User: The target is a bacterial DUF4351 domain-containing protein, possibly a single domain of it: MELEEMLGRKRQEEGRVQGRQEGRVELLTKLLRLKFGALDAETERRVQGADEVELDRWAERVLTAERLADVFA
The starting nanobody, numbered sequentially like the target, is: QVQLQESGGGLVQAGGSLRLSCAASGTDFSDDVFGWYRQAPGKEREFVATIDEVDNTLYADSVKGRFTISRDNAKNTVYLQMNSLKPEDTAVYYCAVLSEETPEGAYWGQGTQVTVSS

Co-folded model of the target and the binder:
């Protein structure tokens, strides 16, 4: 496998990982809006910056949380 | 009137597979966010998986890599494919459509029992 082909495959994989993360962020944002209504900009930025572990943890909490802050605690 | 009917539960040996189905009516299925939740006796209902209208998904950490949520808009049906089942997966499984119109945040089906024997 030539170097140029290897670099092209790496760029493709990086794009797939970023796309899945962006979709997961969009879904968590929808869950939060459905339960808590409109989100302020700080909350949207926090979700946008979340890593995979944070997204999973927050998704598990959304239905049981009484307040928005409890999702992030 | 929102109605959700789960099916596909049953008794299965550890390591086995099941596919749950959730038939939905009274909703705008193609625009809705659906999920699967489960409840074991004496425990709180817990999140399993959720899917939105463009097939973004989220999973509980305990089921990642083993369970897959999917949807078929032509059949107004949501699925949960459960592979590599463990006794700790034993629970009543509930389909939900997420809604801010209820205090619980969702409309729920009646549930289907999944029992995984060792």
């Amino acid at each position: 496998m030539e170097l140029e082909e290897m670099l092209g495959r790496k760029r493709q994989e990086e794009g797939r990982v970023q796309g899945r993360q962006e979709g997961r962020v969009e879904l968590l944002t929808k869950l939060l809006r459905l339960k808590f209504g409109a989100l302020d900009a700080e909350t949207e930025r926090r979700v946008q910056g979340a890593d995979e572990v944070e997204l999973d943890r927050w998704a598990e909490r959304v239905l049981t949380a009484e307040r928005l802050a409890d999702v992030f605690a | 009137q929102v109605q959700l009917q789960e099916s596909g539960g049953g008794l299965v040996q550890a390591g086995g597979s099941l596919r749950l189905s959730c038939a939905a009516s009274g909703t705008d299925f193609s625009d809705d966010v659906f999920g699967w939740y489960r409840q074991a006796p004496g425990k709180e209902r817990e999140f399993v998986a959720t899917i939105d209208e463009v097939d973004n998904t989220l999973y509980a950490d305990s089921v990642k890599g083993r369970f897959t949520i999917s949807r078929d808009n032509a059949k107004n049906t949501v699925y949960l494919q459960m592979n590599s089942l463990k006794p700790e997966d034993t629970a009543v499984y509930y389909c939900a459509v997420l809604s801010e119109e209820t205090p619980e945040g969702a409309y729920w089906g009646q549930g289907t029992q999944v029992t995984v024997s060792s």

Advisor: Every structure described here, and every gain, loss or tie, is a computational estimate rather than a measurement.

User: Does the binder edit Val33→Ile, in CDR1, help or hurt?

Advisor: It is predicted to help, and this candidate becomes the running best. Valine rests against the target's Leu34, whereas isoleucine meets Leu27 and Lys30. The extra carbon probably fits better along this hydrophobic stretch of helix.

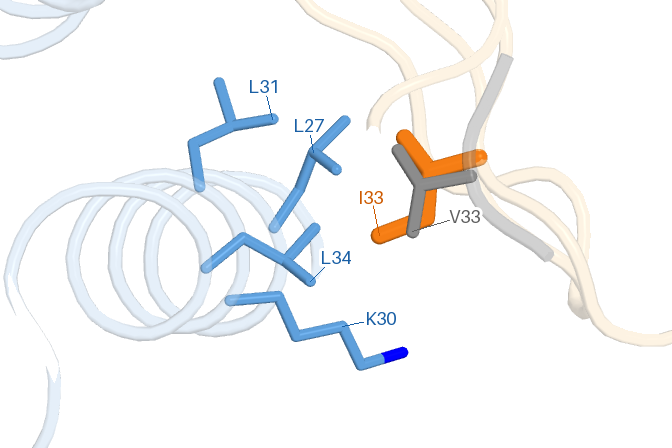
Val33→Ile near target Leu27, Lys30 and Leu34, with the old side chain gray, the new one orange and target residues blue. These views use one predicted model apiece and draw its polar contacts as dashes; a bond that most other predictions lack is treated as absent in the text.

User: Is the Leu58→Glu candidate, edited in CDR2, worse at binding than the running best?

Advisor: Yes, far worse in the predictions. Leucine nestles among the target's Arg24, Leu27, Leu28 and Ala59, but with glutamate no reliable binding arrangement emerges. Burying a charge in this largely oily patch is probably costly.

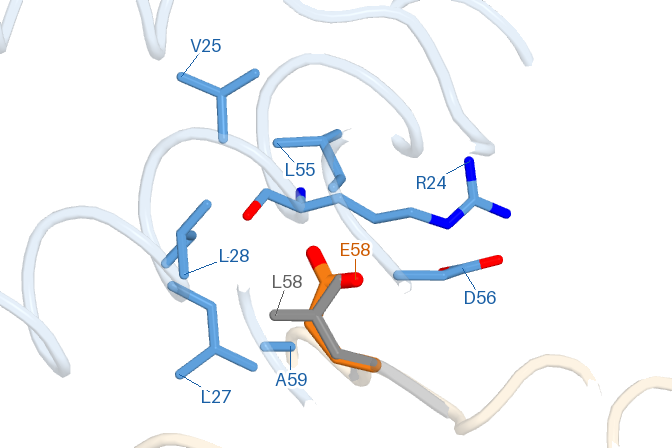
Leu58→Glu, overlaid on the earlier design's pose, near target Arg24, Leu27, Leu28 and Ala59.

User: Does Ile33→Gln confer improved recognition of the target?

Advisor: No, predicted recognition worsens sharply. Isoleucine lies against the target's Leu27 and Lys30, while the glutamine candidate cannot be placed with confidence. A polar amide likely suits that surface poorly.

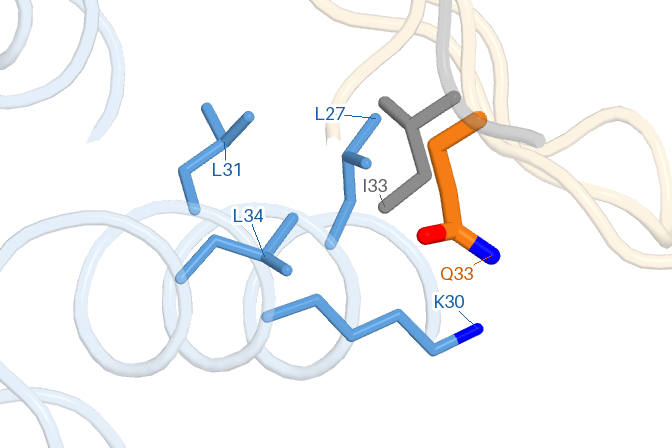
Ile33→Gln near target Leu27 and Lys30.

User: Does Glu53→Asp, in CDR2, favor binding or disfavor it?

Advisor: Neither, it seems from the modelling, so Glu53 stays. Both acids form a salt bridge with the target's Lys30, whose flexible side chain may accommodate either length.

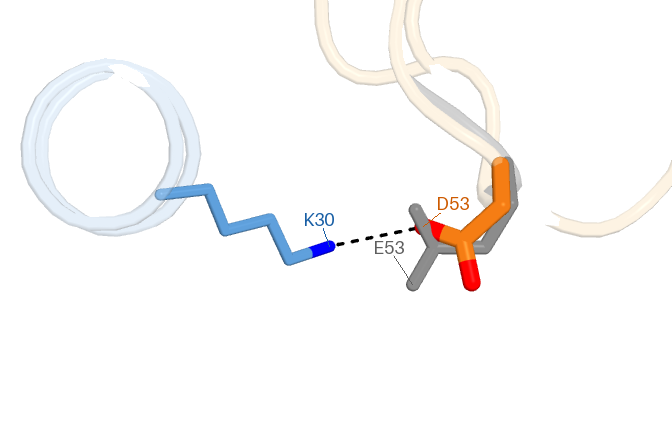
Glu53→Asp beside target Lys30.

User: Does Thr50→Arg, also in CDR2, help or hurt?

Advisor: It is predicted to hurt badly. The small threonine touches the target's Leu27, and arginine leaves the complex without a dependable pose. There is probably little room for a long, charged side chain here.

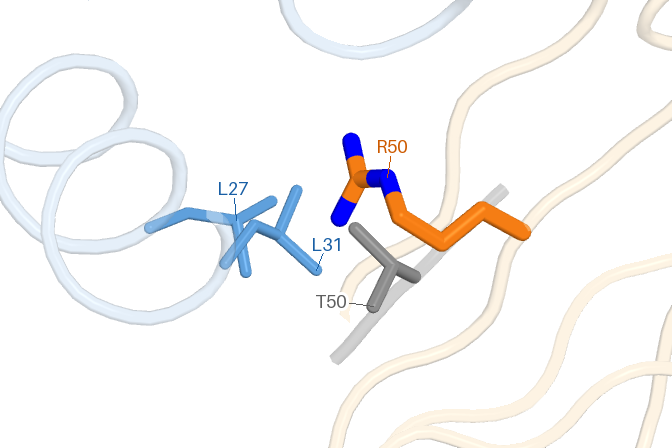
Thr50→Arg near target Leu27 and Leu31.

User: Does the Ile33→Tyr candidate bind worse than the running best?

Advisor: Yes, much worse, as computed. In place of isoleucine's fit against the target's Leu27 and Lys30, there is no convincing docked structure. The ring may be too bulky.

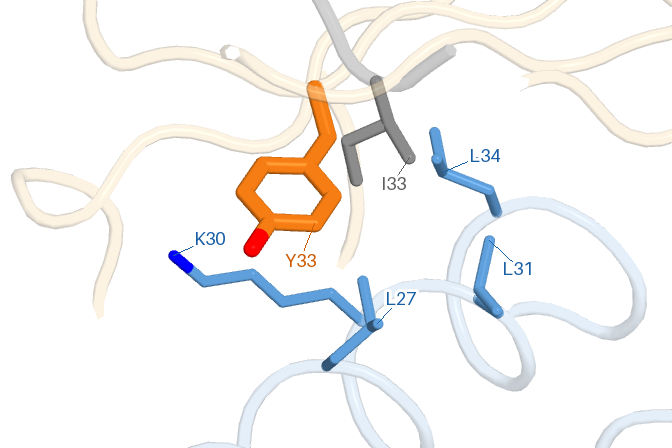
Ile33→Tyr near target Leu27, Lys30 and Leu31.

User: Does Leu98→Phe, in CDR3, improve recognition?

Advisor: Yes, predicted recognition improves, making this the running best, with Ile33 and Phe98. Leucine touches the target's Leu31, Leu34 and Leu63, and phenylalanine keeps Leu31 and Leu63. It makes no new contact to explain the gain, though its flat ring may fill the space better.

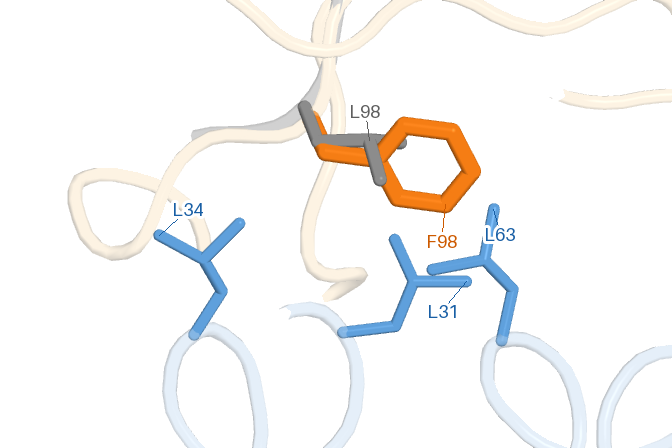
Leu98→Phe among target Leu31, Leu34 and Leu63.

User: Do Leu58→Val and Phe98→Tyr together favor binding or disfavor it?

Advisor: They strongly disfavor it in the predictions. Valine keeps the target's Arg24, Leu27 and Ala59 but exchanges Leu28 for Asp56, and the binder's Phe47 loses Ala59. Tyrosine retains phenylalanine's partners, Leu31 and Leu63. Valine may be too small, or the hydroxyl unwelcome among leucines; the effects cannot be separated.

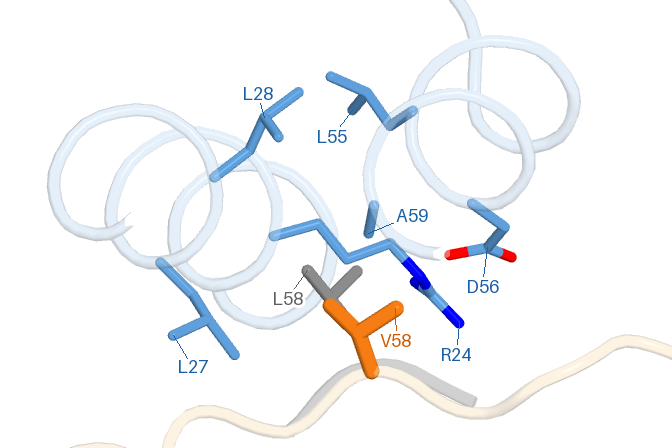
Leu58→Val near target Arg24, Leu27, Leu28, Asp56 and Ala59.

User: Do Phe98→Leu and Pro103→Asp, both in CDR3, help or hurt?

Advisor: The pair is predicted to hurt. Leucine meets the target's Leu31 and Leu34 instead of Leu31 and Leu63. Proline grazes the target's Lys35, aspartate finds no lasting partner, and the binder's Lys64 approaches the like-charged target Arg24. Undoing the earlier gain at 98 plausibly contributes, but aspartate's share is unknown.

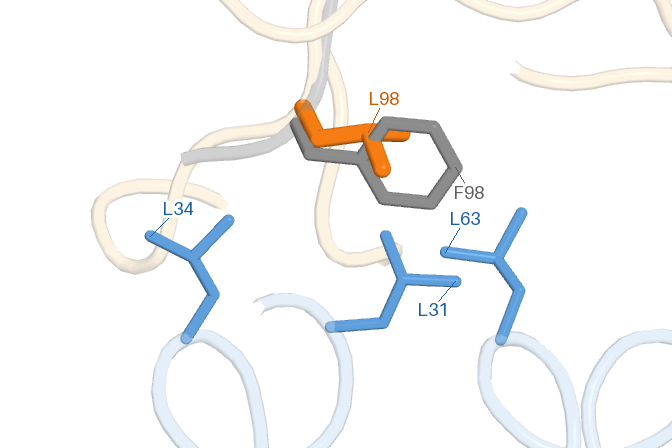
Phe98→Leu among target Leu31, Leu34 and Leu63.

User: Is a candidate with Leu58→Val and Pro103→Gly worse than the running best?

Advisor: Yes, its predicted binding is far worse. Valine gains the target's Asp56 but loses Arg24 and Leu28, while glycine only brushes Leu34 and Lys35. The binder's Phe47 and Thr50 lose target Ala59 and Leu27, respectively, and its Lys64 nears target Arg24. A new hydrogen bond from binder Asn56 to target Glu26 does not compensate. Valine is common to this and an earlier large loss, making it a suspect, but it never appears alone.

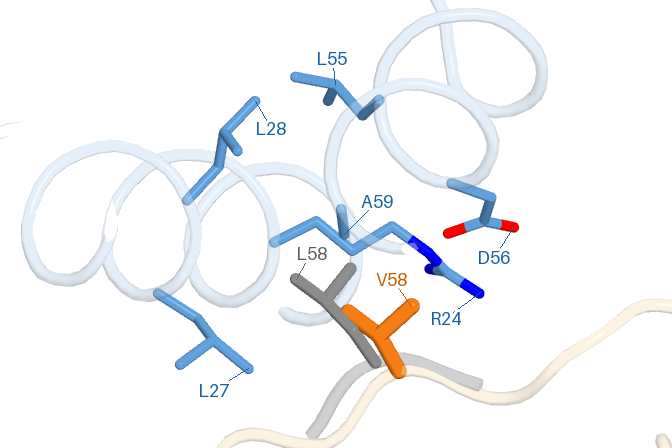
Leu58→Val near target Arg24, Leu27, Leu28, Asp56 and Ala59.

User: Does Gly105→Glu, in CDR3, confer improved recognition?

Advisor: No, modelled recognition worsens. Glycine skims the target's Leu63, and glutamate makes no consistent contact. So small a contact change explains little, though a charge may be unwelcome beside that leucine.

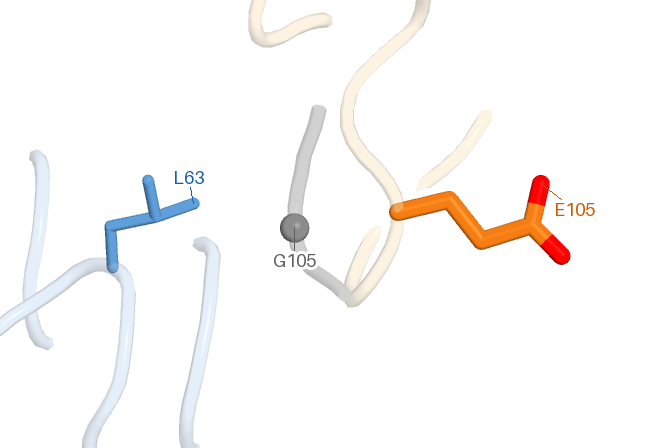
Gly105→Glu near target Leu63.

User: Does Ile33→Phe favor binding or disfavor it?

Advisor: It is expected to disfavor it heavily. In the running best, isoleucine touches the target's Leu27, Lys30 and Leu31; phenylalanine keeps Lys30 but trades both leucines for Leu34. Together with the tyrosine result, this suggests that rings fit poorly here.

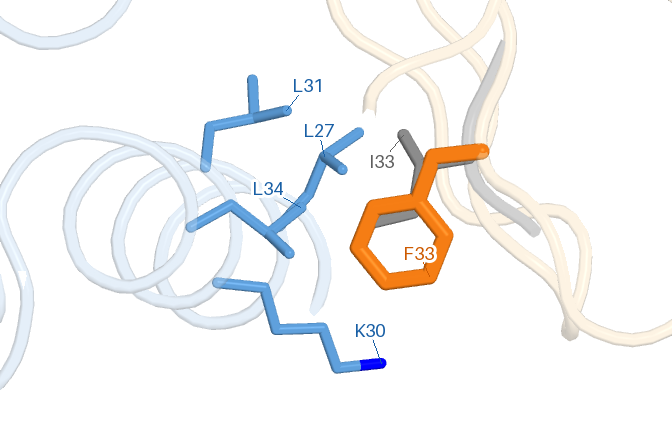
Ile33→Phe near target Leu27, Lys30, Leu31 and Leu34.

User: Does Ile33→Leu help or hurt?

Advisor: Neither, by prediction, so Ile33 stays. Leucine preserves the contacts with the target's Leu27, Lys30 and Leu31. An aliphatic side chain of this size seems to matter more than where it branches.

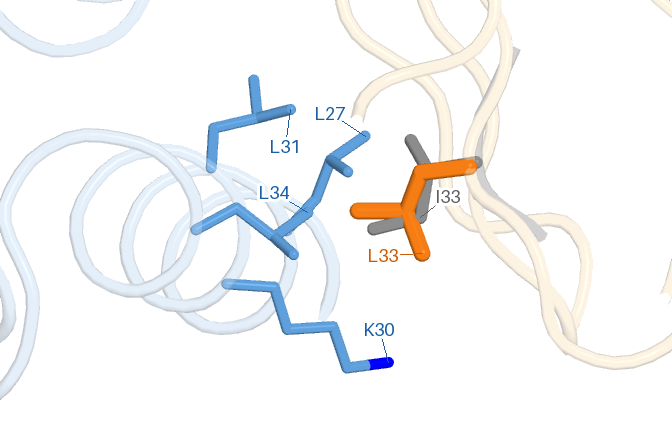
Ile33→Leu near target Leu27, Lys30 and Leu31.

User: Is the Phe98→Ile candidate a weaker binder than the running best?

Advisor: Yes, it is predicted to be much weaker. Isoleucine keeps the target's Leu31 and Leu63 and adds Leu34, but the binder's framework Trp108 loses Leu63. Branching near the backbone may disturb the surrounding fit, so touching more residues is no guarantee of improvement.

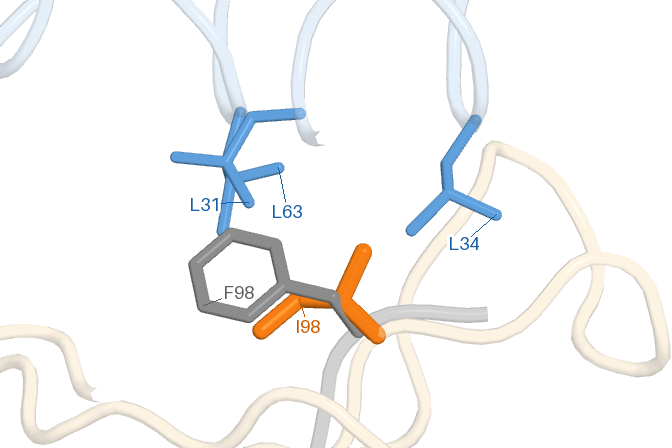
Phe98→Ile among target Leu31, Leu34 and Leu63.

User: Does Glu53→Thr improve recognition?

Advisor: No, computed recognition falls steeply. The salt bridge with the target's Lys30 dwindles to a glancing touch. Since aspartate is tolerated, the negative charge is probably what counts.

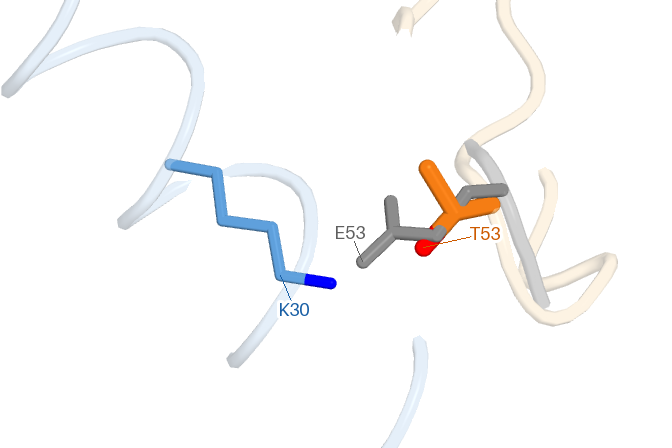
Glu53→Thr beside target Lys30.

User: Does Asp52→Glu, in CDR2, favor binding or disfavor it?

Advisor: The predictions disfavor it strongly. Aspartate sits against the target's Leu27 while pairing with Lys30, but glutamate yields no trustworthy pose. The charge is unchanged, so length appears critical here, unlike at binder position 53.

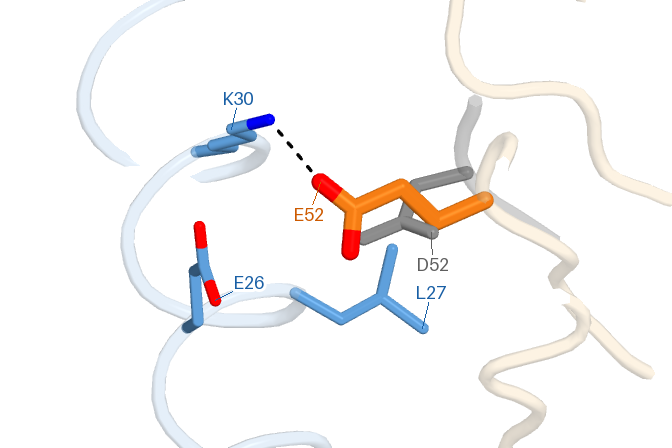
Asp52→Glu near target Glu26, Leu27 and Lys30.

User: Do Leu58→Ile and Gly105→Phe help or hurt?

Advisor: They are predicted to help, and both join the running best. Isoleucine keeps the target's Arg24, Leu27 and Ala59, swapping Leu28 for Asp56. Where glycine only skims Leu63, phenylalanine lies against Leu31, Leu34, Lys35, Val62 and Leu63, although the binder's Phe98 gives up Leu63. Covering this hydrophobic patch is a plausible source of the gain, but the pair does not isolate either edit.

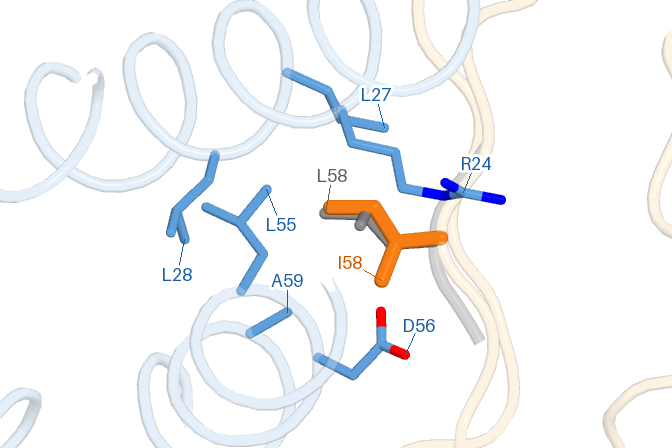
Leu58→Ile near target Arg24, Leu27, Leu28, Asp56 and Ala59.

User: Is the Phe105→Thr candidate worse at binding than the running best?

Advisor: Yes, worse in the modelling. The ring's contacts with the target's Leu31, Leu34, Lys35, Val62 and Leu63 vanish, and threonine holds nothing steadily. With Ile58 unchanged, this supports a contribution from Phe105 itself.

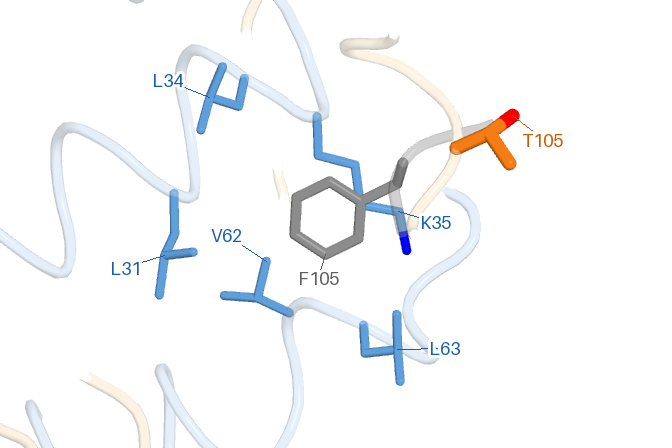
Phe105→Thr near target Leu31, Leu34, Lys35, Val62 and Leu63.

User: Does Asn56→Arg, in CDR2, confer improved recognition?

Advisor: No, predicted recognition is far poorer. Asparagine hydrogen-bonds to the backbone of the target's Gly23 and rests against Gly23 and Leu27. Arginine touches Gly23 and Glu26, but loses the hydrogen bond and brings positive charge close to Lys30, both likely penalties.

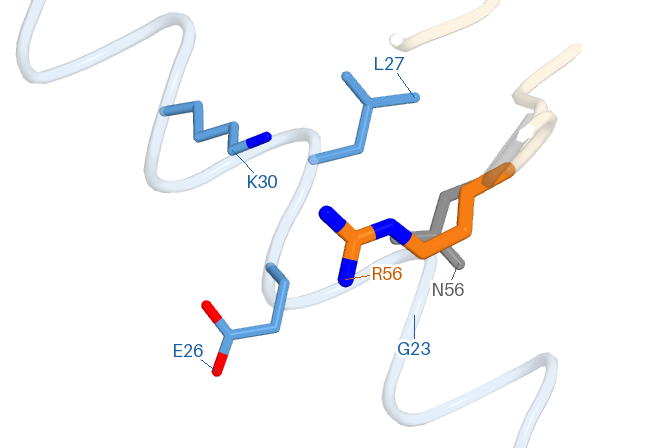
Asn56→Arg near target Gly23, Glu26, Leu27 and Lys30.

User: Which design comes out best overall, and what does this target want from a binder?

Advisor: The best carries Val33→Ile, Leu58→Ile, Leu98→Phe and Gly105→Phe. It has a confidently modelled interface and is predicted to bind far better than the start.

Its sequence is: QVQLQESGGGLVQAGGSLRLSCAASGTDFSDDIFGWYRQAPGKEREFVATIDEVDNTIYADSVKGRFTISRDNAKNTVYLQMNSLKPEDTAVYYCAVFSEETPEFAYWGQGTQVTVSS

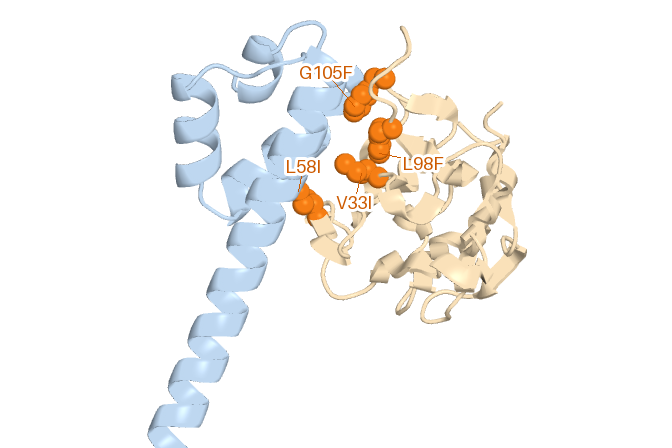
The whole final complex, with the target pale blue, the binder pale orange and side chains that differ from the start as orange spheres.

The predictions favor well-fitted hydrophobic side chains over the target's leucine-rich helices. That means isoleucine or leucine at binder position 33, against target Leu27, Lys30 and Leu31, and the same kind at 58, beside target Arg24, Leu27 and Ala59. Phenylalanine is preferred at binder positions 98, on target Leu31, and 105, spanning the patch from Leu31 to Leu63.

They also favor acids facing the target's Lys30: aspartate at binder position 52, and either glutamate or aspartate at 53. The binder's compact Thr50 and hydrogen-bonding Asn56 are worth keeping. Its framework Tyr37, Phe47 and Trp108 cover target Ala59, Glu60 and Leu63, and its Lys64 pairs with target Glu52 and Asp56, though no edit probes these directly.

On the binder, the predictions argue against rings or glutamine at 33, arginine at 50 or 56, glutamate at 52, 58 or 105, isoleucine at 98, threonine at 53 or 105 and, less certainly, valine at 58.